# Substitutions in a minibinder against a MarR family regulator

The binder covers a mostly helical surface on a DNA-binding MarR family transcriptional regulator from Alphaproteobacteria. Arginines and a lysine give this surface positive charge, and among them lie serines, threonines and a patch of nonpolar side chains.

Target sequence: MLERSLTYLLSSIVEDGIGSANRIFEIRIGLSVRELRVLRLVRANPGITFTVLAERTKFERTLTSRTVSKLIKAGFIERSAIPSDARAFGLTITPDGVALCERADPLTAEFETLMLAPLSMAEREAFLSAVERLKVWIEGGYAGEVANRYPRARAGAKPFNRTRDFVGK

Starting design, 82 residues: GLTFEEQAQQVAAAILEEFVNALKSGNTEGVSLESLDEALAEALDELKEEMGAEGVDEEFVDELIFNVDLDYLMAVDEFLEQ

The two are predicted to dock like this:
């Protein structure tokens, strides 16, 4: 039963795939796979804020801050005030950061191809398409359905009777 | 009173000062970058809870805390490079 759980399988694939690749990325690129993900997100989203970055990486605050600090210290990203919002800061990639990503891109492609080796080209296309559709659904409609079916308790709310007190509709 | 931004900066500065004083005195038992990160994280999480209880917008709180945390890490790195 657990062996075929979607979340268990996906988590195992990601954790083992990253674990096998990290040492090579650290040697050749100087960043772990997860650190490189942060750099790539900043490249793709000039001016990205901390909240959006943490949301997309799913990193805890401390890990996000340490990774951003490392990338700034290494000269790969910069933080600057957002002109339209005096209290907001955004992150931008530097030319050195872009160059590092370009060095990393073929290595990432090589590991991704190796991870997908058991799949035919048709299976790879179908799998990636399905994963993209699930990602959109999980982040939007699914989350909305969960919130509708399992409303959060309010502060100071009375104890709730399990089966008949579902708030909704 | 202090704004929440000023409180966060004050907490981070106090933690950095304690770290610097421990290093200067040679009393490094239990002192590491990890222990300081944990202390800062705990203090800023308490402030985040306080801001939330006062109805401060969650996105504003998260951005404030992140930027203070980052400023602290940058200051620690700068001190260590001296």
């Amino acid at each position: 039963m657990l062996e075929r759980s979607l979340t268990y399988l996906l988590s195992s694939i990601v954790e083992d795939g990253i674990g096998s690749a990290n040492r090579i990325f650290e040697i050749r690129i100087g960043l772990s796979v997860r650190e490189l993900r942060v750099l790539r997100l900043v490249r793709a989203n000039p001016g990205i804020t901390f909240t959006v970055l943490a949301e997309r990486t799913k990193f805890e605050r401390t890990l996000t801050s340490r990774t951003v600090s490392k990338l700034i210290k290494a000269g790969f990203i910069e933080r600057s005030a957002i002109p339209s919002d005096a209290r907001a800061f955004g992150l931008t990639i530097t030319p050195d950061g872009v160059a590092l990503c370009e060095r990393a891109d073929p290595l990432t492609a090589e590991f991704e191809t190796l991870m997908l080796a058991p799949l035919s080209m048709a299976e790879r296309e179908a799998f990636l398409s399905a994963v993209e559709r699930l990602k959109v659904w999980i982040e939007g409609g699914y989350a909305g359905e969960v919130a509708n079916r399992y409303p959060r308790a309010r502060a100071g709310a009375k104890p709730f009777n399990r089966t008949r007190d579902f708030v909704g509709k | 009173g202090l704004t929440f931004e000023e409180q966060a900066q004050q907490v981070a500065a106090a933690i950095l000062e304690e770290f610097v004083n421990a290093l200067k005195s040679g009393n490094t038992e239990g002192v590491s970058l990890e222990s300081l990160d944990e202390a800062l994280a705990e203090a800023l999480d308490e402030l985040k809870e306080e801001m939330g209880a006062e109805g401060v917008d969650e996105e504003f709180v998260d951005e404030l805390i992140f930027n203070v945390d980052l400023d602290y890490l940058m200051a620690v790195d700068e001190f260590l490079e001296q």

All structures and binding outcomes here come from computation, and none has been measured in an experiment.

The binder's third helix makes most of the starting contacts, running along target F50, S65, V68, S69 and I72 and reaching R79. Its second helix meets target R61 and R66. Each new design is made from the working design, the best so far, and compared with it.

## Design 1: E58D

Binder E58, in the third helix, has no lasting contact with the target. Shortening it to aspartate is predicted to be tolerated, with no real change. D58 also stays clear of the target and keeps the same charge, which probably explains the result. The starting sequence remains the working design.

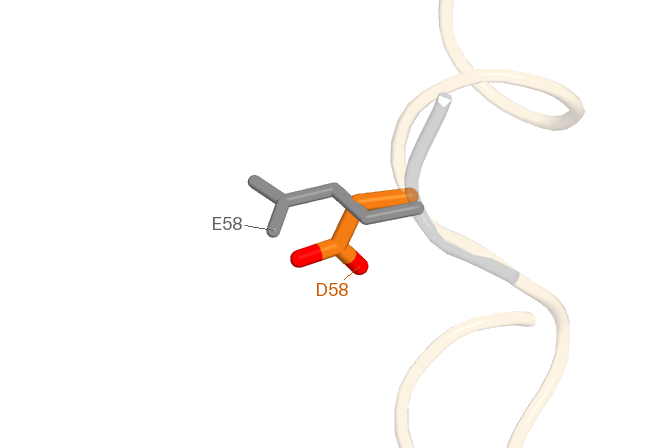
E58D, with the old side chain in gray and the new in orange; target residues, blue in these close-ups, are too distant to appear. Only one of the repeated predictions is pictured each time, with dashes for its possible hydrogen bonds; the text goes by what most predictions agree on, which may be fewer bonds.

## Design 2: E59D

The neighboring binder residue, E59, only grazes target T51. With aspartate here, predicted affinity is about the same. D59 grazes T51 too, so side-chain length seems to matter little at this edge. The substitution is not kept.

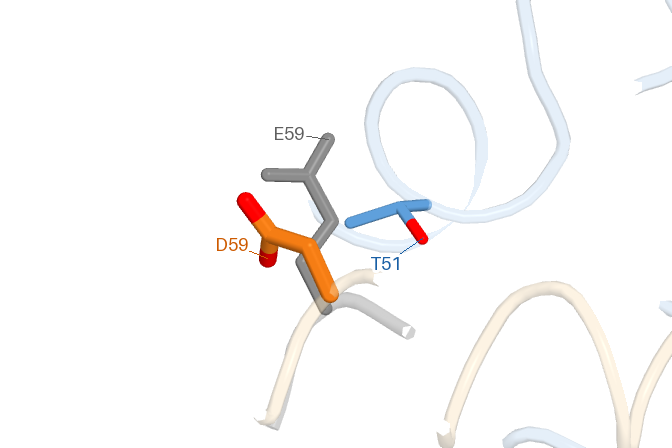
E59D beside target T51.

## Design 3: L70Y

Binder L70, in the third helix, nestles against target V68, S69, I72 and R79. Tyrosine in its place is predicted to be severely damaging. The complex has no reliable modelled arrangement, so new contacts cannot be assigned. A large, rigid ring with a hydroxyl may fit poorly where a branched aliphatic side chain sat. L70 stays.

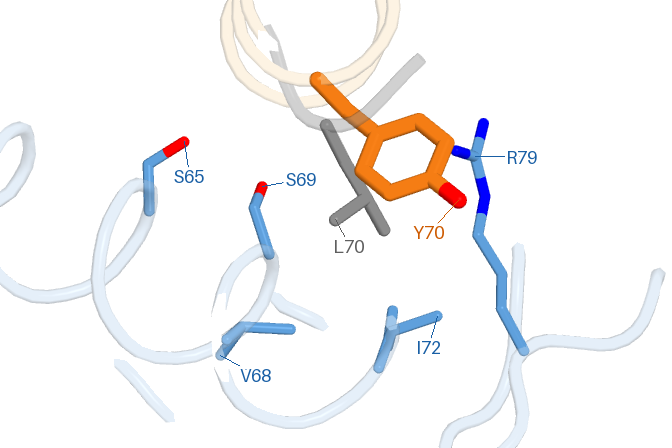
L70Y with target S65, V68, S69, I72 and R79.

## Design 4: V20I

V20 lies in the binder's first helix and does not engage the target. Predicted affinity is essentially unchanged with isoleucine. I20 makes no persistent target contact either, and the binder presumably accommodates the extra carbon. The working design retains valine.

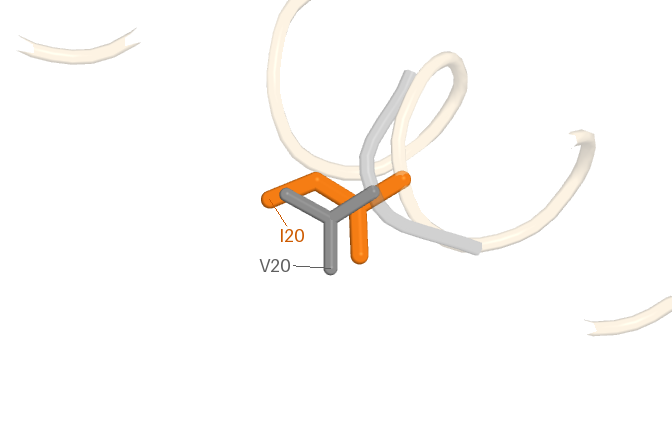
V20I, with no target residue near enough to draw.

## Design 5: N67R

Binder N67, in the third helix, hydrogen-bonds to target R79 through both side chain and backbone, and rests against target F89. Arginine gives lower predicted affinity, and the binder's placement becomes uncertain. A long cation beside R79 would plausibly repel it while giving up asparagine's side-chain hydrogen bond. N67 is retained.

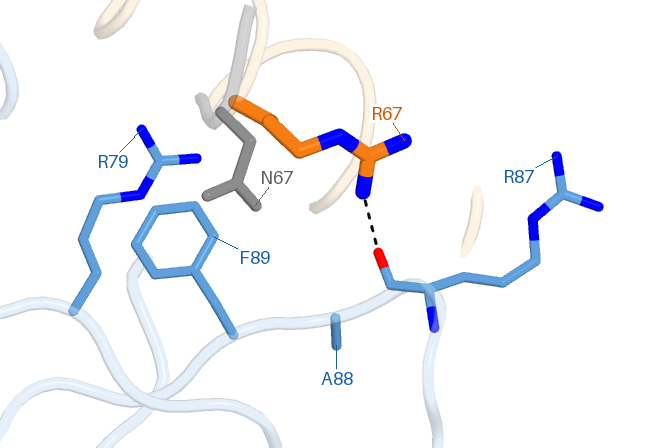
N67R near target R79, R87, A88 and F89.

## Design 6: L70Q

Glutamine replaces the binder leucine that contacts target V68, S69, I72 and R79. The substitution is predicted to be damaging, though less severely than tyrosine, and yields no trustworthy binding geometry. Glutamine is close to leucine in size, which suggests that nonpolar character matters here as well as fit. Leucine stays.

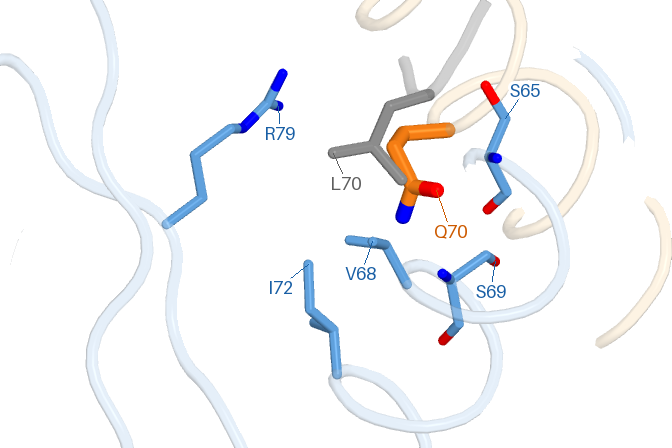
L70Q laid onto the earlier design's pose, with target S65, V68, S69, I72 and R79.

## Design 7: L70P

Proline now takes the place of binder L70, within the helix and facing target V68, S69, I72 and R79. Predicted affinity is far lower, with no dependable docked structure. Proline lacks leucine's reach and cannot donate a helical backbone hydrogen bond, so it may both vacate the patch and distort the helix. It is discarded.

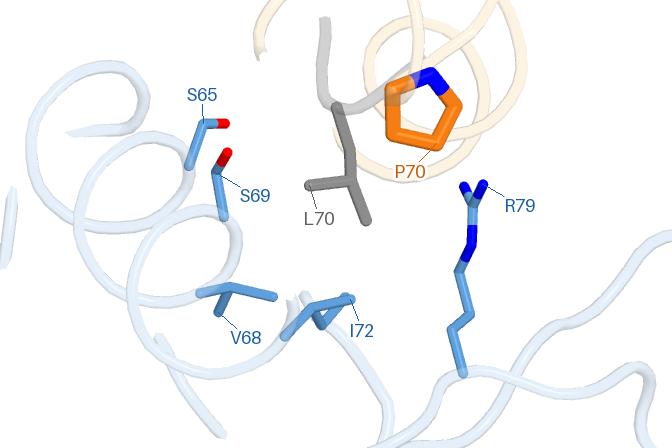
L70P superimposed on the earlier pose, beside target S65, V68, S69, I72 and R79.

## Design 8: E59H

Histidine replaces binder E59, which brushes target T51. This is predicted to be tolerated, leaving the design about level. The H59 ring does lie more fully against T51, but extra contact at the rim apparently adds little. The working design is unchanged.

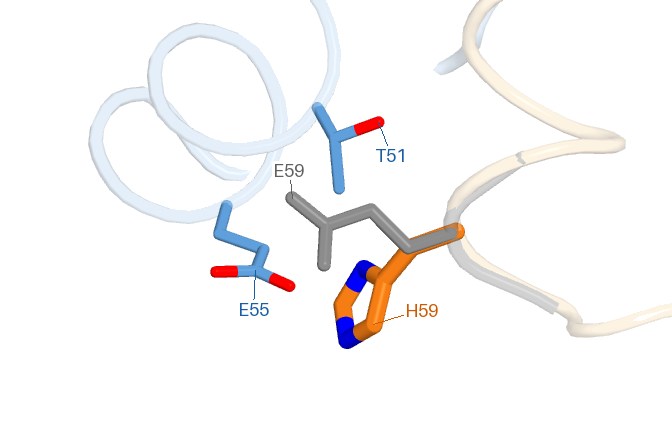
E59H near target T51 and E55, with the old binder laid onto the new pose.

## Design 9: L70K

Binder L70, seated against target V68, S69, I72 and R79, becomes lysine. Predicted affinity is much lower, and the model cannot place the binder with confidence. Lysine's hydrocarbon stem evidently does not stand in for leucine, perhaps because its charged tip would sit by nonpolar residues and the positive R79. L70 is kept.

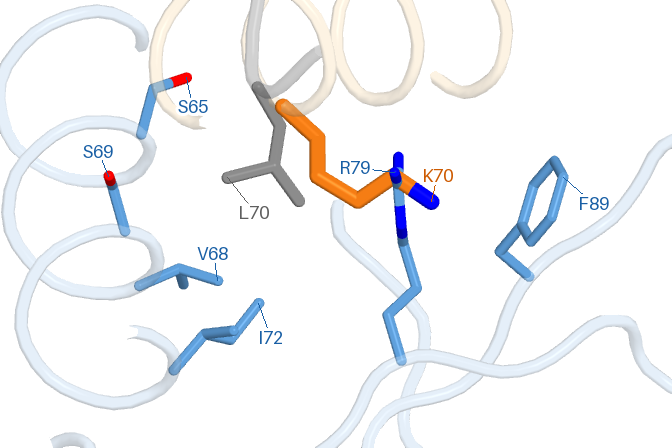
L70K overlaid on the earlier pose, among target S65, V68, S69, I72, R79 and F89.

## Design 10: D69Q

Binder D69, in the third helix, forms a salt bridge with target R61 and both touches and hydrogen-bonds to target S65. Glutamine is predicted to be advantageous. Q69 gives up the salt bridge but hydrogen-bonds to R61, T62 and S65, and still lies against S65. Its longer reach and its amide, which can both donate and accept hydrogen bonds, probably suit this hydroxyl-bearing stretch. The D69Q variant becomes the working design.

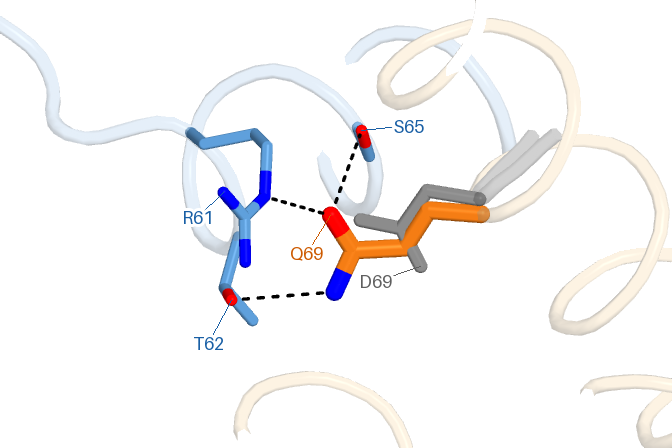
D69Q with target R61, T62 and S65.

## Design 11: E58D

E58D is tried again, now alongside Q69, with binder E58 still making no stable target contact. Predicted affinity holds roughly steady. D58 also remains out of contact, as it did in the starting background, and is not carried forward.

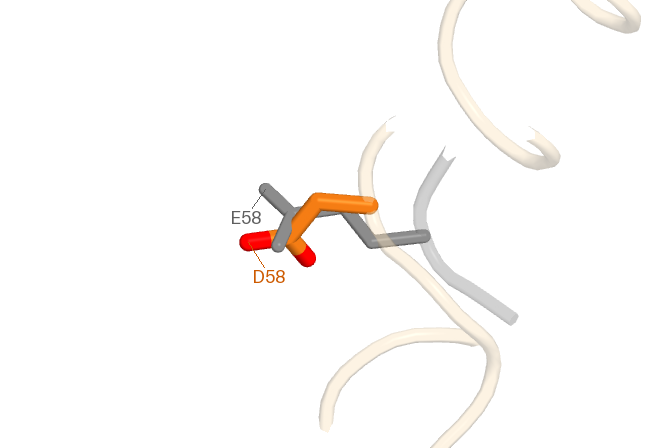
E58D, with no target residue within drawing distance.

## Design 12: N27D

N27 sits in a binder loop with no regular target partner. Aspartate is predicted to be tolerated, without a clear gain or loss. D27 finds no partner either, so its charge is probably too remote from the target's basic residues to help. Asparagine stays.

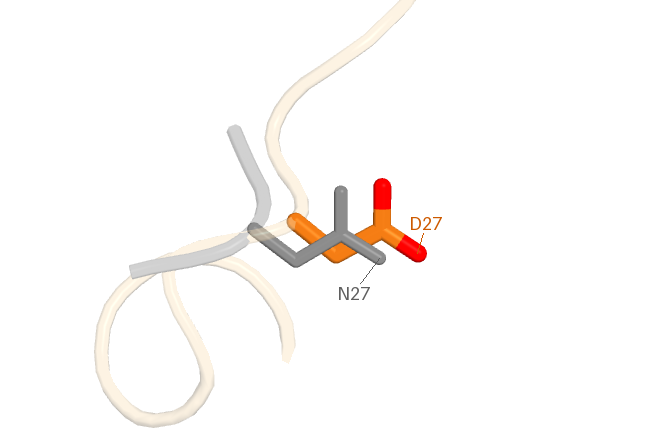
N27D, with no target residue close enough to show.

## Design 13: D37Q

Binder D37, in the second helix, lies against target R66 and forms a salt bridge with it. The change to glutamine is predicted to be highly damaging, and no credible pose emerges. Losing the negative charge likely removes an anchor for this helix. The same exchange that helped at position 69 therefore does not transfer here, and D37 is retained.

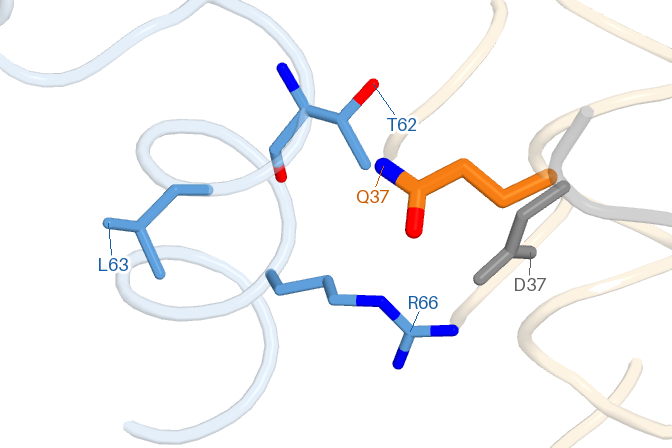
D37Q laid onto the earlier design's pose, near target T62, L63 and R66.

## Design 14: L70E

Glutamate is substituted for binder L70, whose target neighbors are still V68, S69, I72 and R79. Predicted affinity is far lower, and the bound arrangement is unresolved. A carboxylate could in principle pair with R79, but burying it beside V68 and I72 is probably too costly. Leucine is kept, having outperformed aromatic, polar, charged and helix-breaking replacements.

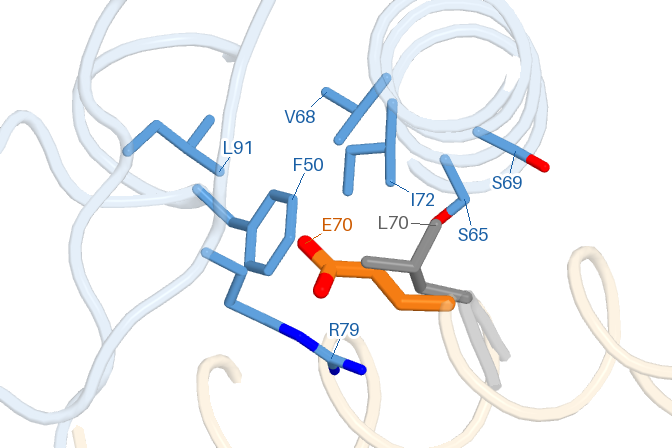
L70E superimposed on the earlier pose, with target F50, V68, S69, I72 and R79 among its neighbors.

## Design 15: M74E

Binder M74, in the third helix, makes only glancing contact with target S69 and I72. With glutamate, predicted affinity is much higher.

E74 itself has no consistent target contact, and the interface changes around the second helix. Binder L33 now rests against target T62 and R66, and binder E34 forms a salt bridge with R66. Binder D37 loses its salt bridge to R66, while target R61 loses its salt bridge with binder D45 and its hydrogen bond to the backbone of binder A41.

Added negative charge may suit this basic surface, or removing methionine may let the binder settle differently. The contacts do not establish the cause. M74E joins D69Q in the working design.

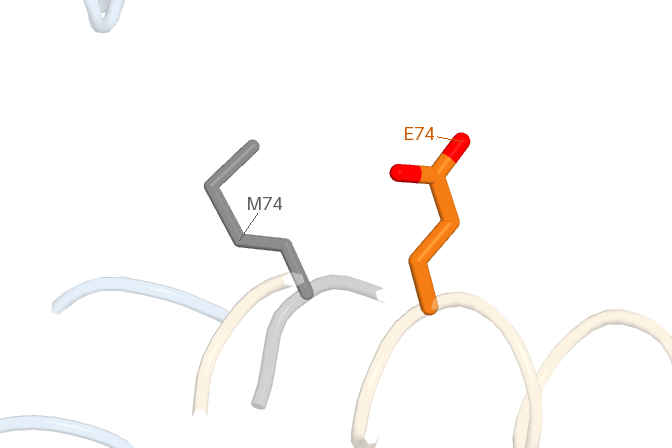
M74E with the old binder laid onto the new pose and no target residue near enough to draw.

## Design 16: I15Q

I15, in the binder's first helix, has no sustained contact with the target. Glutamine here is predicted to be strongly damaging, and the complex can no longer be modelled reliably. Interface contacts do not explain this. Isoleucine may help hold the binder's helices together, a job a polar amide would do poorly. I15 stays.

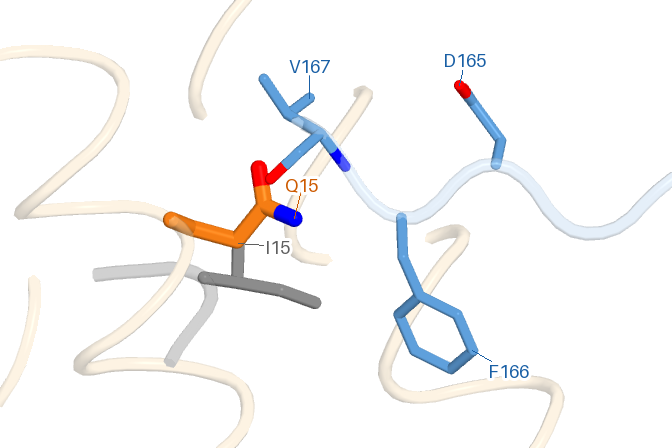
I15Q overlaid on the earlier pose, with target D165, F166 and V167.

## The final design

The best design overall is design 15, carrying D69Q and M74E. Its predicted affinity is far higher than that of the start, and its interface is modelled with confidence.

Final sequence: GLTFEEQAQQVAAAILEEFVNALKSGNTEGVSLESLDEALAEALDELKEEMGAEGVDEEFVDELIFNVQLDYLEAVDEFLEQ

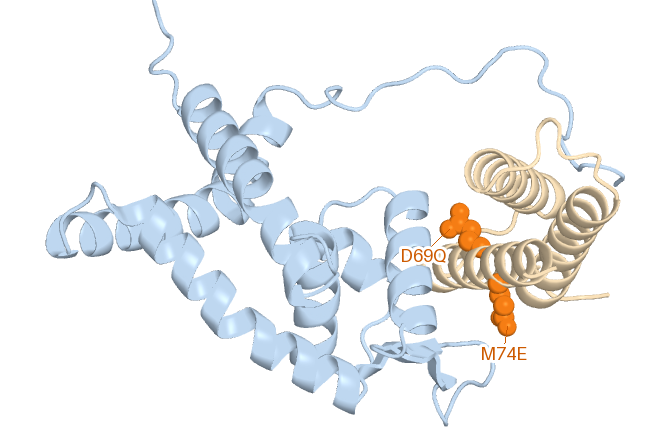
The final complex, with the target in pale blue, the binder in pale orange and the side chains that differ from the start as orange spheres.

## What this target wants from a binder

The predictions favor a helix with a nonpolar center and polar or acidic flanks. Leucine at binder position 70 supplies that center, meeting target F50, V68, S69 and R79 in the final model. Binder F66 and L73 extend the contact surface, though neither was varied.

Beside the center, the predictions favor neutral amides. Binder N67 hydrogen-bonds to target R79, and binder Q69 lies against target R61 and S65, retaining its hydrogen bond to S65 in the final model.

Acidic side chains answer the target's positive charges. Binder D37 and D62 end up paired with R61, E34 with R66, D71 with R79, and D77 with K73, while binder E63 hydrogen-bonds to the backbone of target F50 and T51. Of these, only D37 was tested, while it still paired with R66, and aspartate was strongly preferred to glutamine. Glutamate is favored over methionine at binder position 74, despite lacking a direct partner.

The predictions argue against replacing L70, putting arginine at position 67, neutralizing D37 or making I15 polar. The substitutions tried at binder positions 20, 27, 58 and 59 are predicted to be tolerated but offer no clear gain.